An aspartate stands out at this site on a bacterial cupin type-2 domain protein, an acidic side chain among strands otherwise rich in hydrophobic residues. All structures and binding effects here were computed, and none was observed experimentally.

Target: MNIIKNKELGEFFRHSFKLMQSFEHGRRYYHTLTKEDNSPVVIRKNTDQITYVAEGSGTVYLDGKEQKIKAGETILIVSGTTIRFVASSEKLTLFHIHIPDTGRENDRQILEGKDFNYYKVK

Starting minibinder: SAEEKRKIRLKHLKKAVEGFKKEAEEMKKLGPVHRKFYKNFLRAFELLVDAVGGDSKEAREIKKEVKKIIKSL

Predicted structure:
Amino acid sequence: MNIIKNKELGEFFRHSFKLMQSFEHGRRYYHTLTKEDNSPVVIRKNTDQITYVAEGSGTVYLDGKEQKIKAGETILIVSGTTIRFVASSEKLTLFHIHIPDTGRENDRQILEGKDFNYYKVK
Amino acid sequence: SAEEKRKIRLKHLKKAVEGFKKEAEEMKKLGPVHRKFYKNFLRAFELLVDAVGGDSKEAREIKKEVKKIIKSL
Repeated sequence: MNIIKNKELGEFFRHSFKLMQSFEHGRRYYHTLTKEDNSPVVIRKNTDQITYVAEGSGTVYLDGKEQKIKAGETILIVSGTTIRFVASSEKLTLFHIHIPDTGRENDRQILEGKDFNYYKVK
Repeated sequence: SAEEKRKIRLKHLKKAVEGFKKEAEEMKKLGPVHRKFYKNFLRAFELLVDAVGGDSKEAREIKKEVKKIIKSL
């Protein structure tokens, strides 16, 4: 099972996320999706991930299997799992923790679709 | 192989614990709210270790170290 409902874990992400953006052998990101975003299908073959839903609701596809998600939920994503996030609310805000820290684009592969503008550096 | 990849992933998770030790010390300085929230993060991390390593010796060793950090908070 990939989804954990834990209010205090959510408070951890909101309260301390900025302090822990970069830590030894791990890295944190966040971004906000809208309904208009074309969410790519991505995979990380060597990185495990914890994702917290900070705001909104939507759907995560893990290895193509649909699971509804909403604020307050945490998703465990082991390496080699394909991932796609889709917003159902106006905004879907996600906080991610990746282990190990492979840099922004090092272990991330897009399998389908186009990347977000946030991940494409001008 | 799948088993070799799993051992490498567990090695990375074990290395992340060294970062958690340092972050936990920072959480202690920030106060009881940060300590409480960090303990819950570490418990979620233990669940990730289970998802990756199951009941393996490596996973058990990682969780033992994480439990020491939780106990210190």

The starting sequence was the first working design, meeting the target through helices 1 and 2. All mutations were in the binder.

## Mutant 1

K15T, A16V, K36W and L48V came first. K15 had hydrogen-bonded to target H25 through backbone, A16 touched target I99, K36 salt-bridged target E8, and L48 lay against target D48 and I50. The set was annotated as affinity-reducing in the prediction.

The pose shifted. T15 and V16 kept their neighbours, W36 moved to the target's N-terminus, and V48 met target I50 and L76. Losing the hydrogen bond and salt bridge may have contributed.

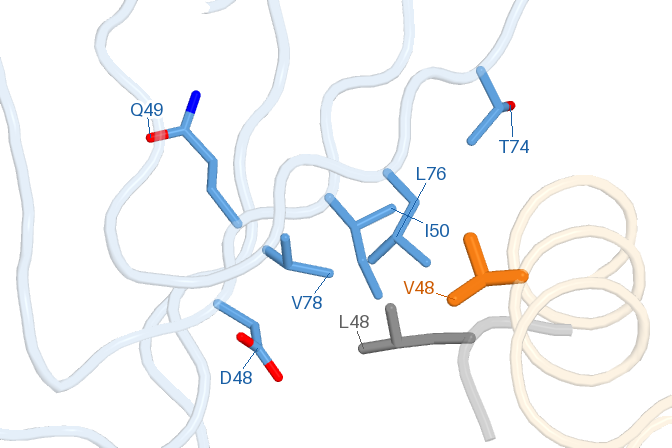
L48V near target D48, I50 and L76, with the old side chain gray, the new one orange and target residues blue. Only one of the repeated predictions is pictured each time, with dashes for its possible hydrogen bonds; the text counts only contacts that most of the models share.

## Mutant 2

R9L replaced an arginine that salt-bridged target D48 and hydrogen-bonded to S79, while Y38V shortened a contact with target F12. With both in place, the binder was predicted to underperform the working design badly.

No reliable pose emerged. Leucine can make neither polar bond, although Y38V could have been equally responsible.

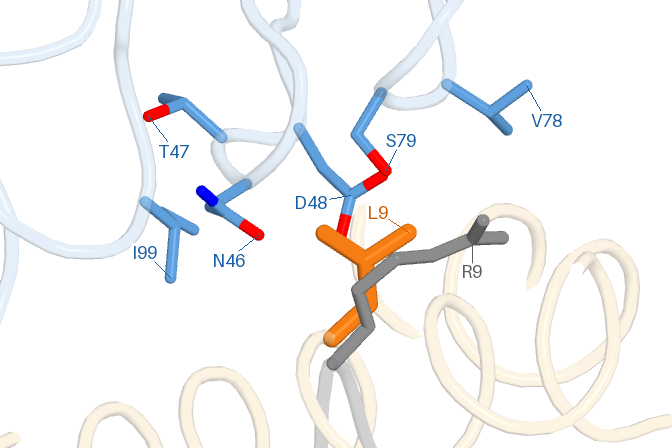
R9L overlaid on the earlier pose, near target D48 and S79.

## Mutant 3

H34R, F37R, Y38Q and L47N changed helix 2. H34, F37 and Y38 had covered the target's E8 to H15 stretch, and L47 touched target I4. Against the working design, this mutant was expected to bind far more weakly.

Its placement was uncertain. Polar replacements probably stripped away useful hydrophobic surface.

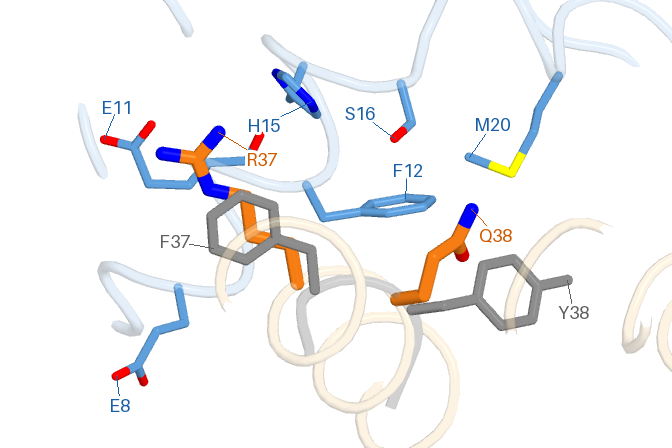
F37R and Y38Q overlaid on the earlier pose, near target E11, F12 and H15.

## Mutant 4

R9H, H12N, K15E and F20Y altered helix 1 contacts with target D48, P100, H25 and F23, respectively. This sequence bound much more loosely in the model.

It had no dependable pose. Histidine, shorter than arginine and usually neutral, may have failed to pair with target D48.

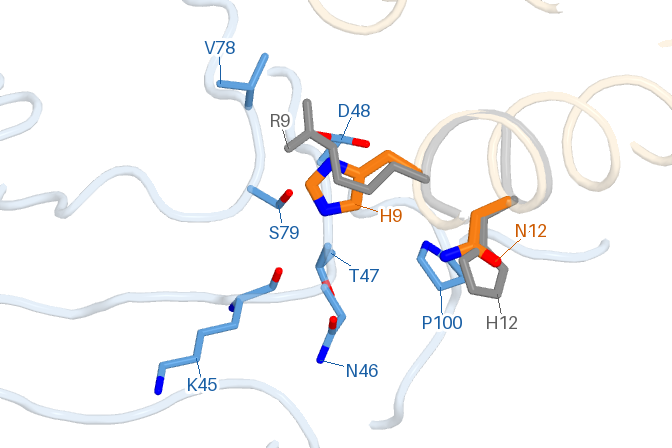
R9H and H12N overlaid on the earlier pose, near target D48, S79 and P100.

## Mutant 5

H12R, F20M and Y38D removed rings from beside target P100, F23 and F12, and N40A trimmed a residue that only grazed the target. Together they severely compromised predicted affinity.

The model could not place the binder. An aspartate beside target F12 was one plausible liability.

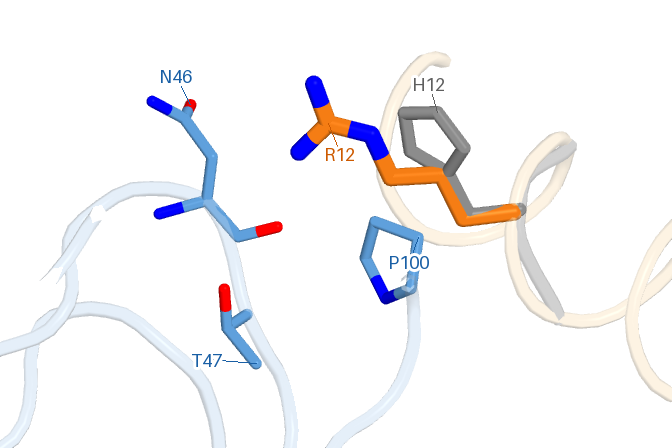
H12R overlaid on the earlier pose, near target N46 and P100.

## Mutant 6

H12Q, L13F, K15R and F20D changed the residues touching target P100, I99, H25 and F23, respectively. The computed binding verdict was much worse.

No trustworthy contacts remained to inspect, though charge at position 20 seemed ill suited to target F23.

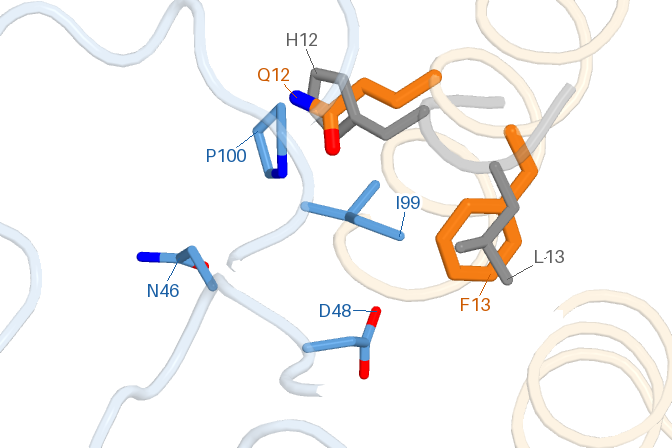
H12Q and L13F near target D48, I99 and P100.

## Mutant 7

Here the mutations were F20L, K22A, H34R and V52E. The old residues had touched target F23, salt-bridged E24, hydrogen-bonded to H15 and touched V78, respectively. The prediction marked the set as strongly affinity-reducing.

The pose was unresolved, leaving lost polar bonds and poorer packing both possible.

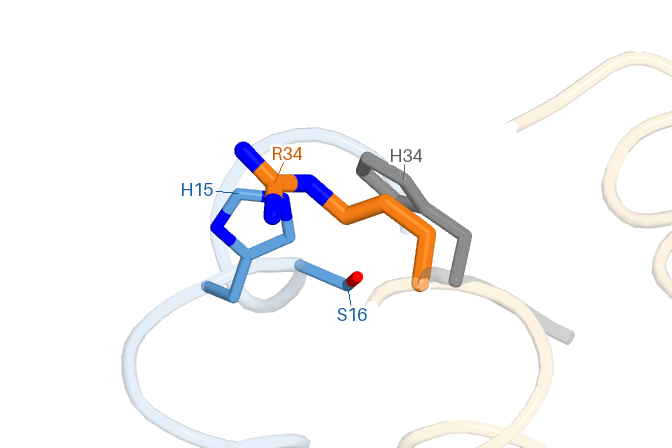
H34R overlaid on the earlier pose, near target H15 and S16.

## Mutant 8

R9K and K15S changed the partners of target D48 and H25. G19L added bulk near target E24, and E23D shortened a residue salt-bridged to target R28. So modified, the binder appeared in the model to trail the working design.

There was no firm pose. Both R9K and E23D preserved charge, but either could have lacked reach.

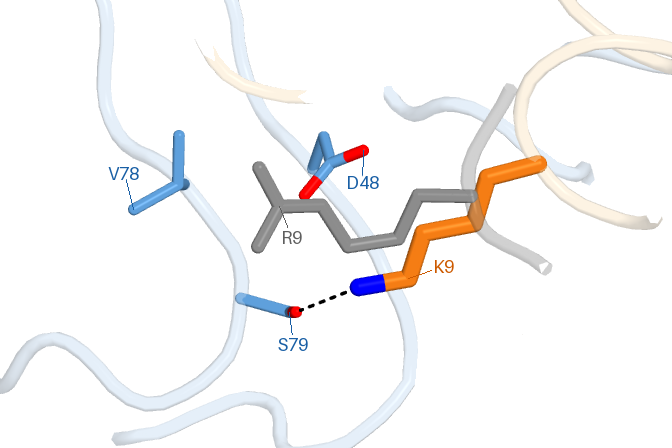
R9K near target D48, V78 and S79.

## Mutant 9

R9E reversed the charge facing target D48, and L13N made the contact with target I99 polar. This mutant was predicted to bind more weakly than the working design.

Repulsion between the acids was a reasonable suspect, though no credible pose confirmed it.

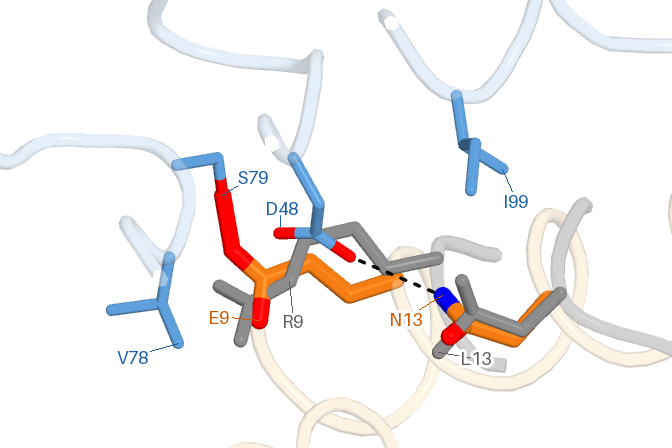
R9E and L13N near target D48 and I99.

## Mutant 10

A16I enlarged the alanine against target I99. It came with L30E and V33I, at positions without steady contacts, and N40K, which lay loosely near target N6, E8 and L9. Modelled binding was far looser.

The binder found no settled position. Crowding at position 16 was possible but untested alone.

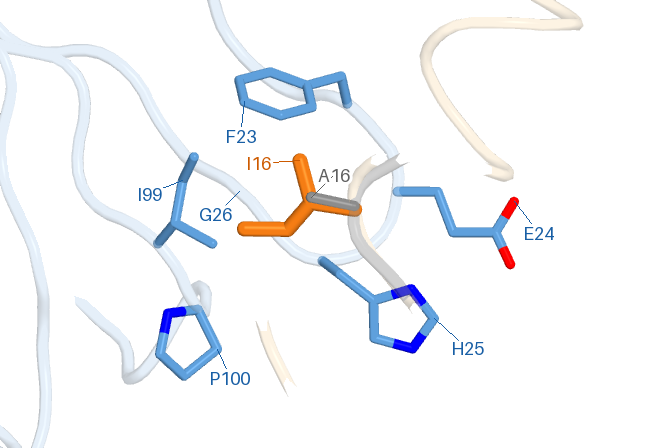
A16I overlaid on the earlier pose, near target H25 and I99.

## Mutant 11

H12E, K15E, E23R and F45Y changed the partners of target P100, H25, R28 and I99, respectively. The combination sharply cut predicted affinity.

No convincing complex formed. E23R would have turned the salt bridge with target R28 into a repulsion.

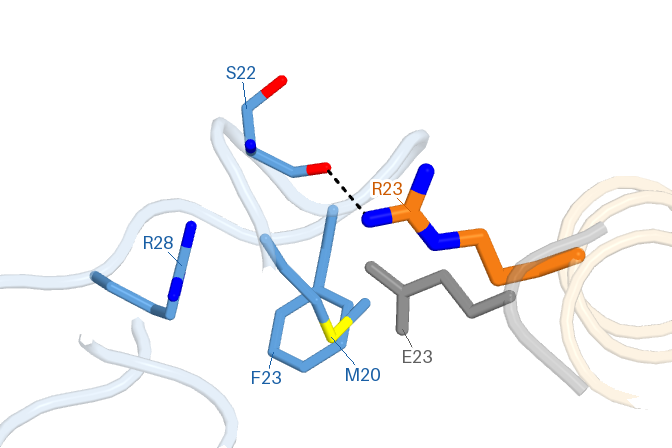
E23R near target M20, F23 and R28.

## Mutant 12

A16L added bulk against target I99, and L30K changed a residue with no lasting target contact. The modelled verdict was worse binding.

The pose was again doubtful. Every mutant enlarging A16 had lost, suggesting limited room, though each carried other changes.

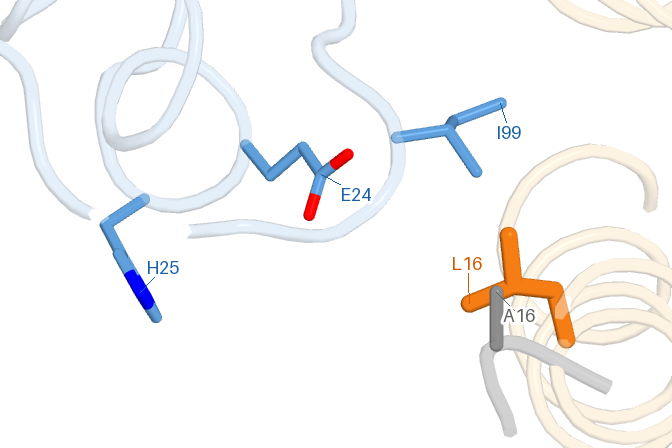
A16L near target E24, H25 and I99.

## Mutant 13

L13Y and K15E altered contacts with target I99 and H25. V33F and N40L changed helix 2 positions with little or no contact. The computed annotation was strongly affinity-reducing.

Without a usable pose, contacts could not explain the result.

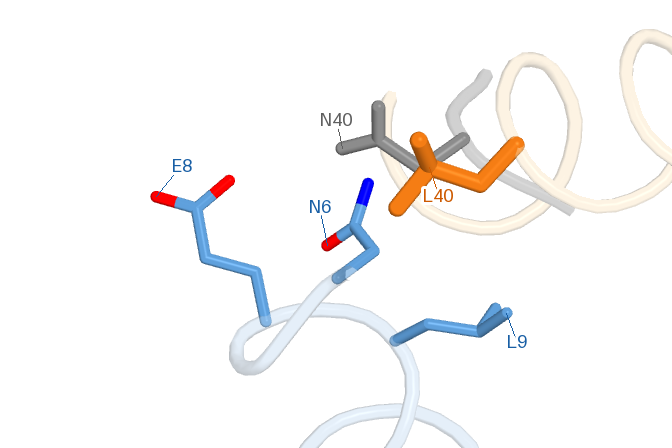
N40L near target N6, E8 and L9.

## Mutant 14

R9K, L13Y and K15E returned, at the positions facing target D48, I99 and H25. They were joined by F41I, where phenylalanine had touched target F12 and I97. With these in place, the binder was predicted to outbind the working design by a wide margin, and it took over that role.

The pose shifted. K9 kept the bonds to target D48 and S79, while Y13 added a hydrogen bond to D48 and still touched I99. E15 stayed beside target H25. I41 retained target I97 but left F12, and binder F37 gained target F13 and Y52.

The smaller I41 may have let helix 2 reseat. It was the only mutation absent from earlier losers, but it was never tested alone, so credit belonged to the combination.

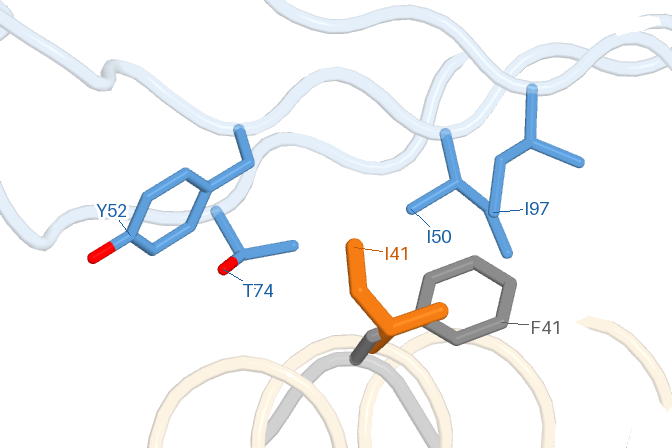
F41I near target I50, Y52 and I97, with the old binder overlaid on the new pose.

## Mutant 15

Y13W, E23D, F37L and A44I were made on the new working design. Y13 had bonded to target D48, E23 paired with target R28, F37 lay among target F13, Y52 and F95, and A44 touched target I50. This mutant was expected to bind far more weakly.

No reliable pose survived. Losing the Y13 hydroxyl or the F37 ring could each have hurt.

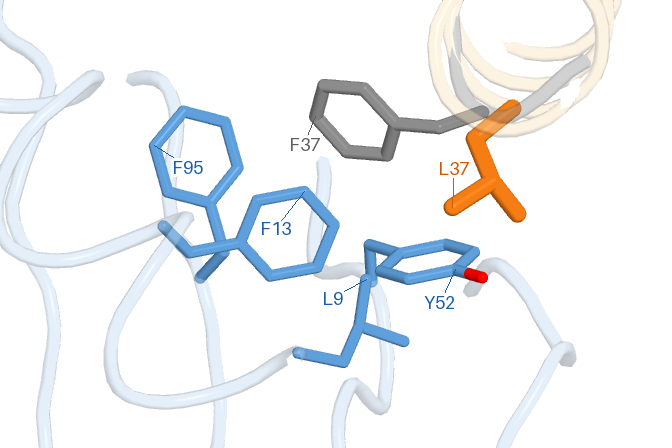
F37L overlaid on the earlier pose, near target F13, Y52 and F95.

## Mutant 16

S56T, in a loop, and V66A, in helix 3, changed residues with no steady target contact. The resulting sequence bound more tightly in the model and became the working design.

Neither new residue engaged the target. Elsewhere, K9 gained a hydrogen bond to the backbone of target N46, A16 regained target I99 and H34 met target F13, while F45 lost target I50. The effect was presumably indirect, and the contacts did not reveal its cause.

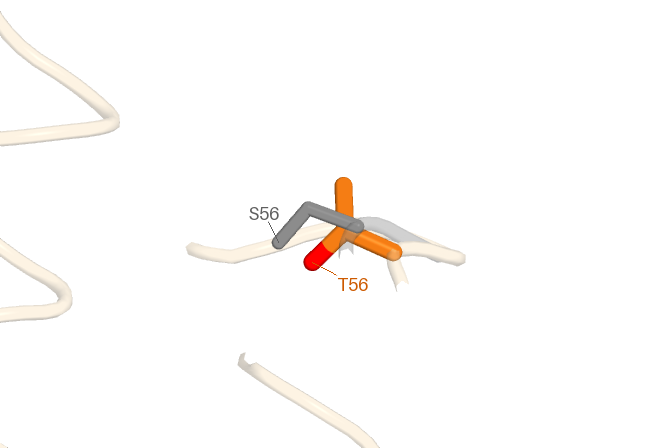
S56T, with no target residue close enough to draw.

## Mutant 17

Y13F removed the hydroxyl bonded to target D48, and H34S replaced a histidine that touched target F13 and hydrogen-bonded to S16. The pair compromised predicted affinity and was not kept.

Binder F13 still touched target I99 but lost D48, while S34 only brushed target F12. Either lost hydrogen bond, or the lost packing, could have explained the drop.

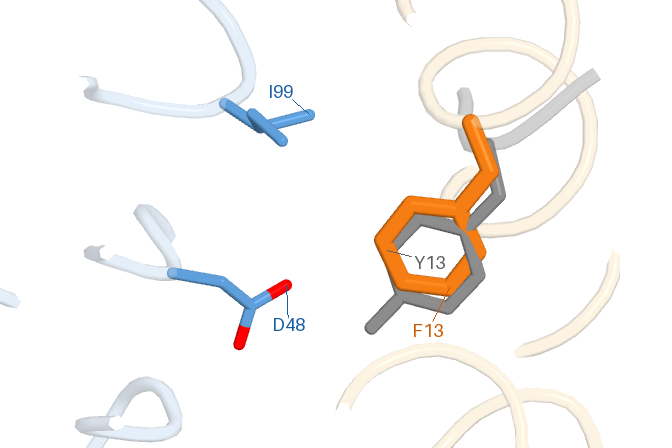
Y13F near target D48 and I99.

## What the target wants

Mutant 16 was the best overall, carrying R9K, L13Y, K15E, F41I, S56T and V66A. It had a confidently modelled interface and was predicted to bind far better than the start.

Final design: SAEEKRKIKLKHYKEAVEGFKKEAEEMKKLGPVHRKFYKNILRAFELLVDAVGGDTKEAREIKKEAKKIIKSL

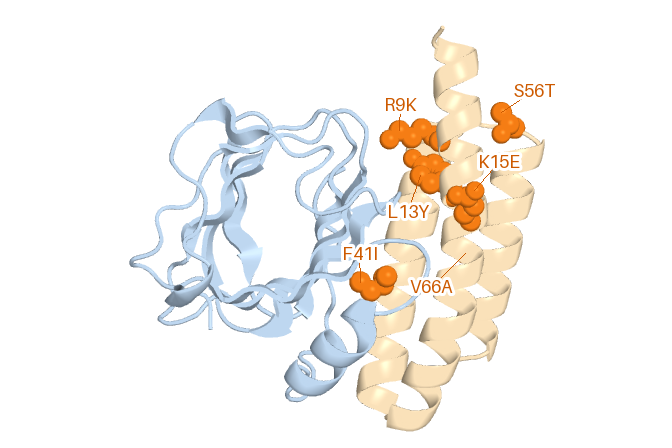
The final complex, with the target pale blue, the binder pale orange and side chains changed from the start as orange spheres.

The predictions favored meeting target D48 with a positive side chain at binder position 9 and a tyrosine at 13 that also covered target I99. They favored glutamate at 23 for target R28, histidine at 34 for target F13 and S16, and phenylalanine at 37 among target F13, M20, Y52 and F95. Hydrophobic I41, A44, F45 and L48 covered the target's strands at I97, I50, I99 and L76.

With the caution that every mutation came in a group, the predictions argued against losing the positive charge at 9, enlarging A16, shortening or reversing E23, and replacing the rings at 12, 20, 34, 37 and 38.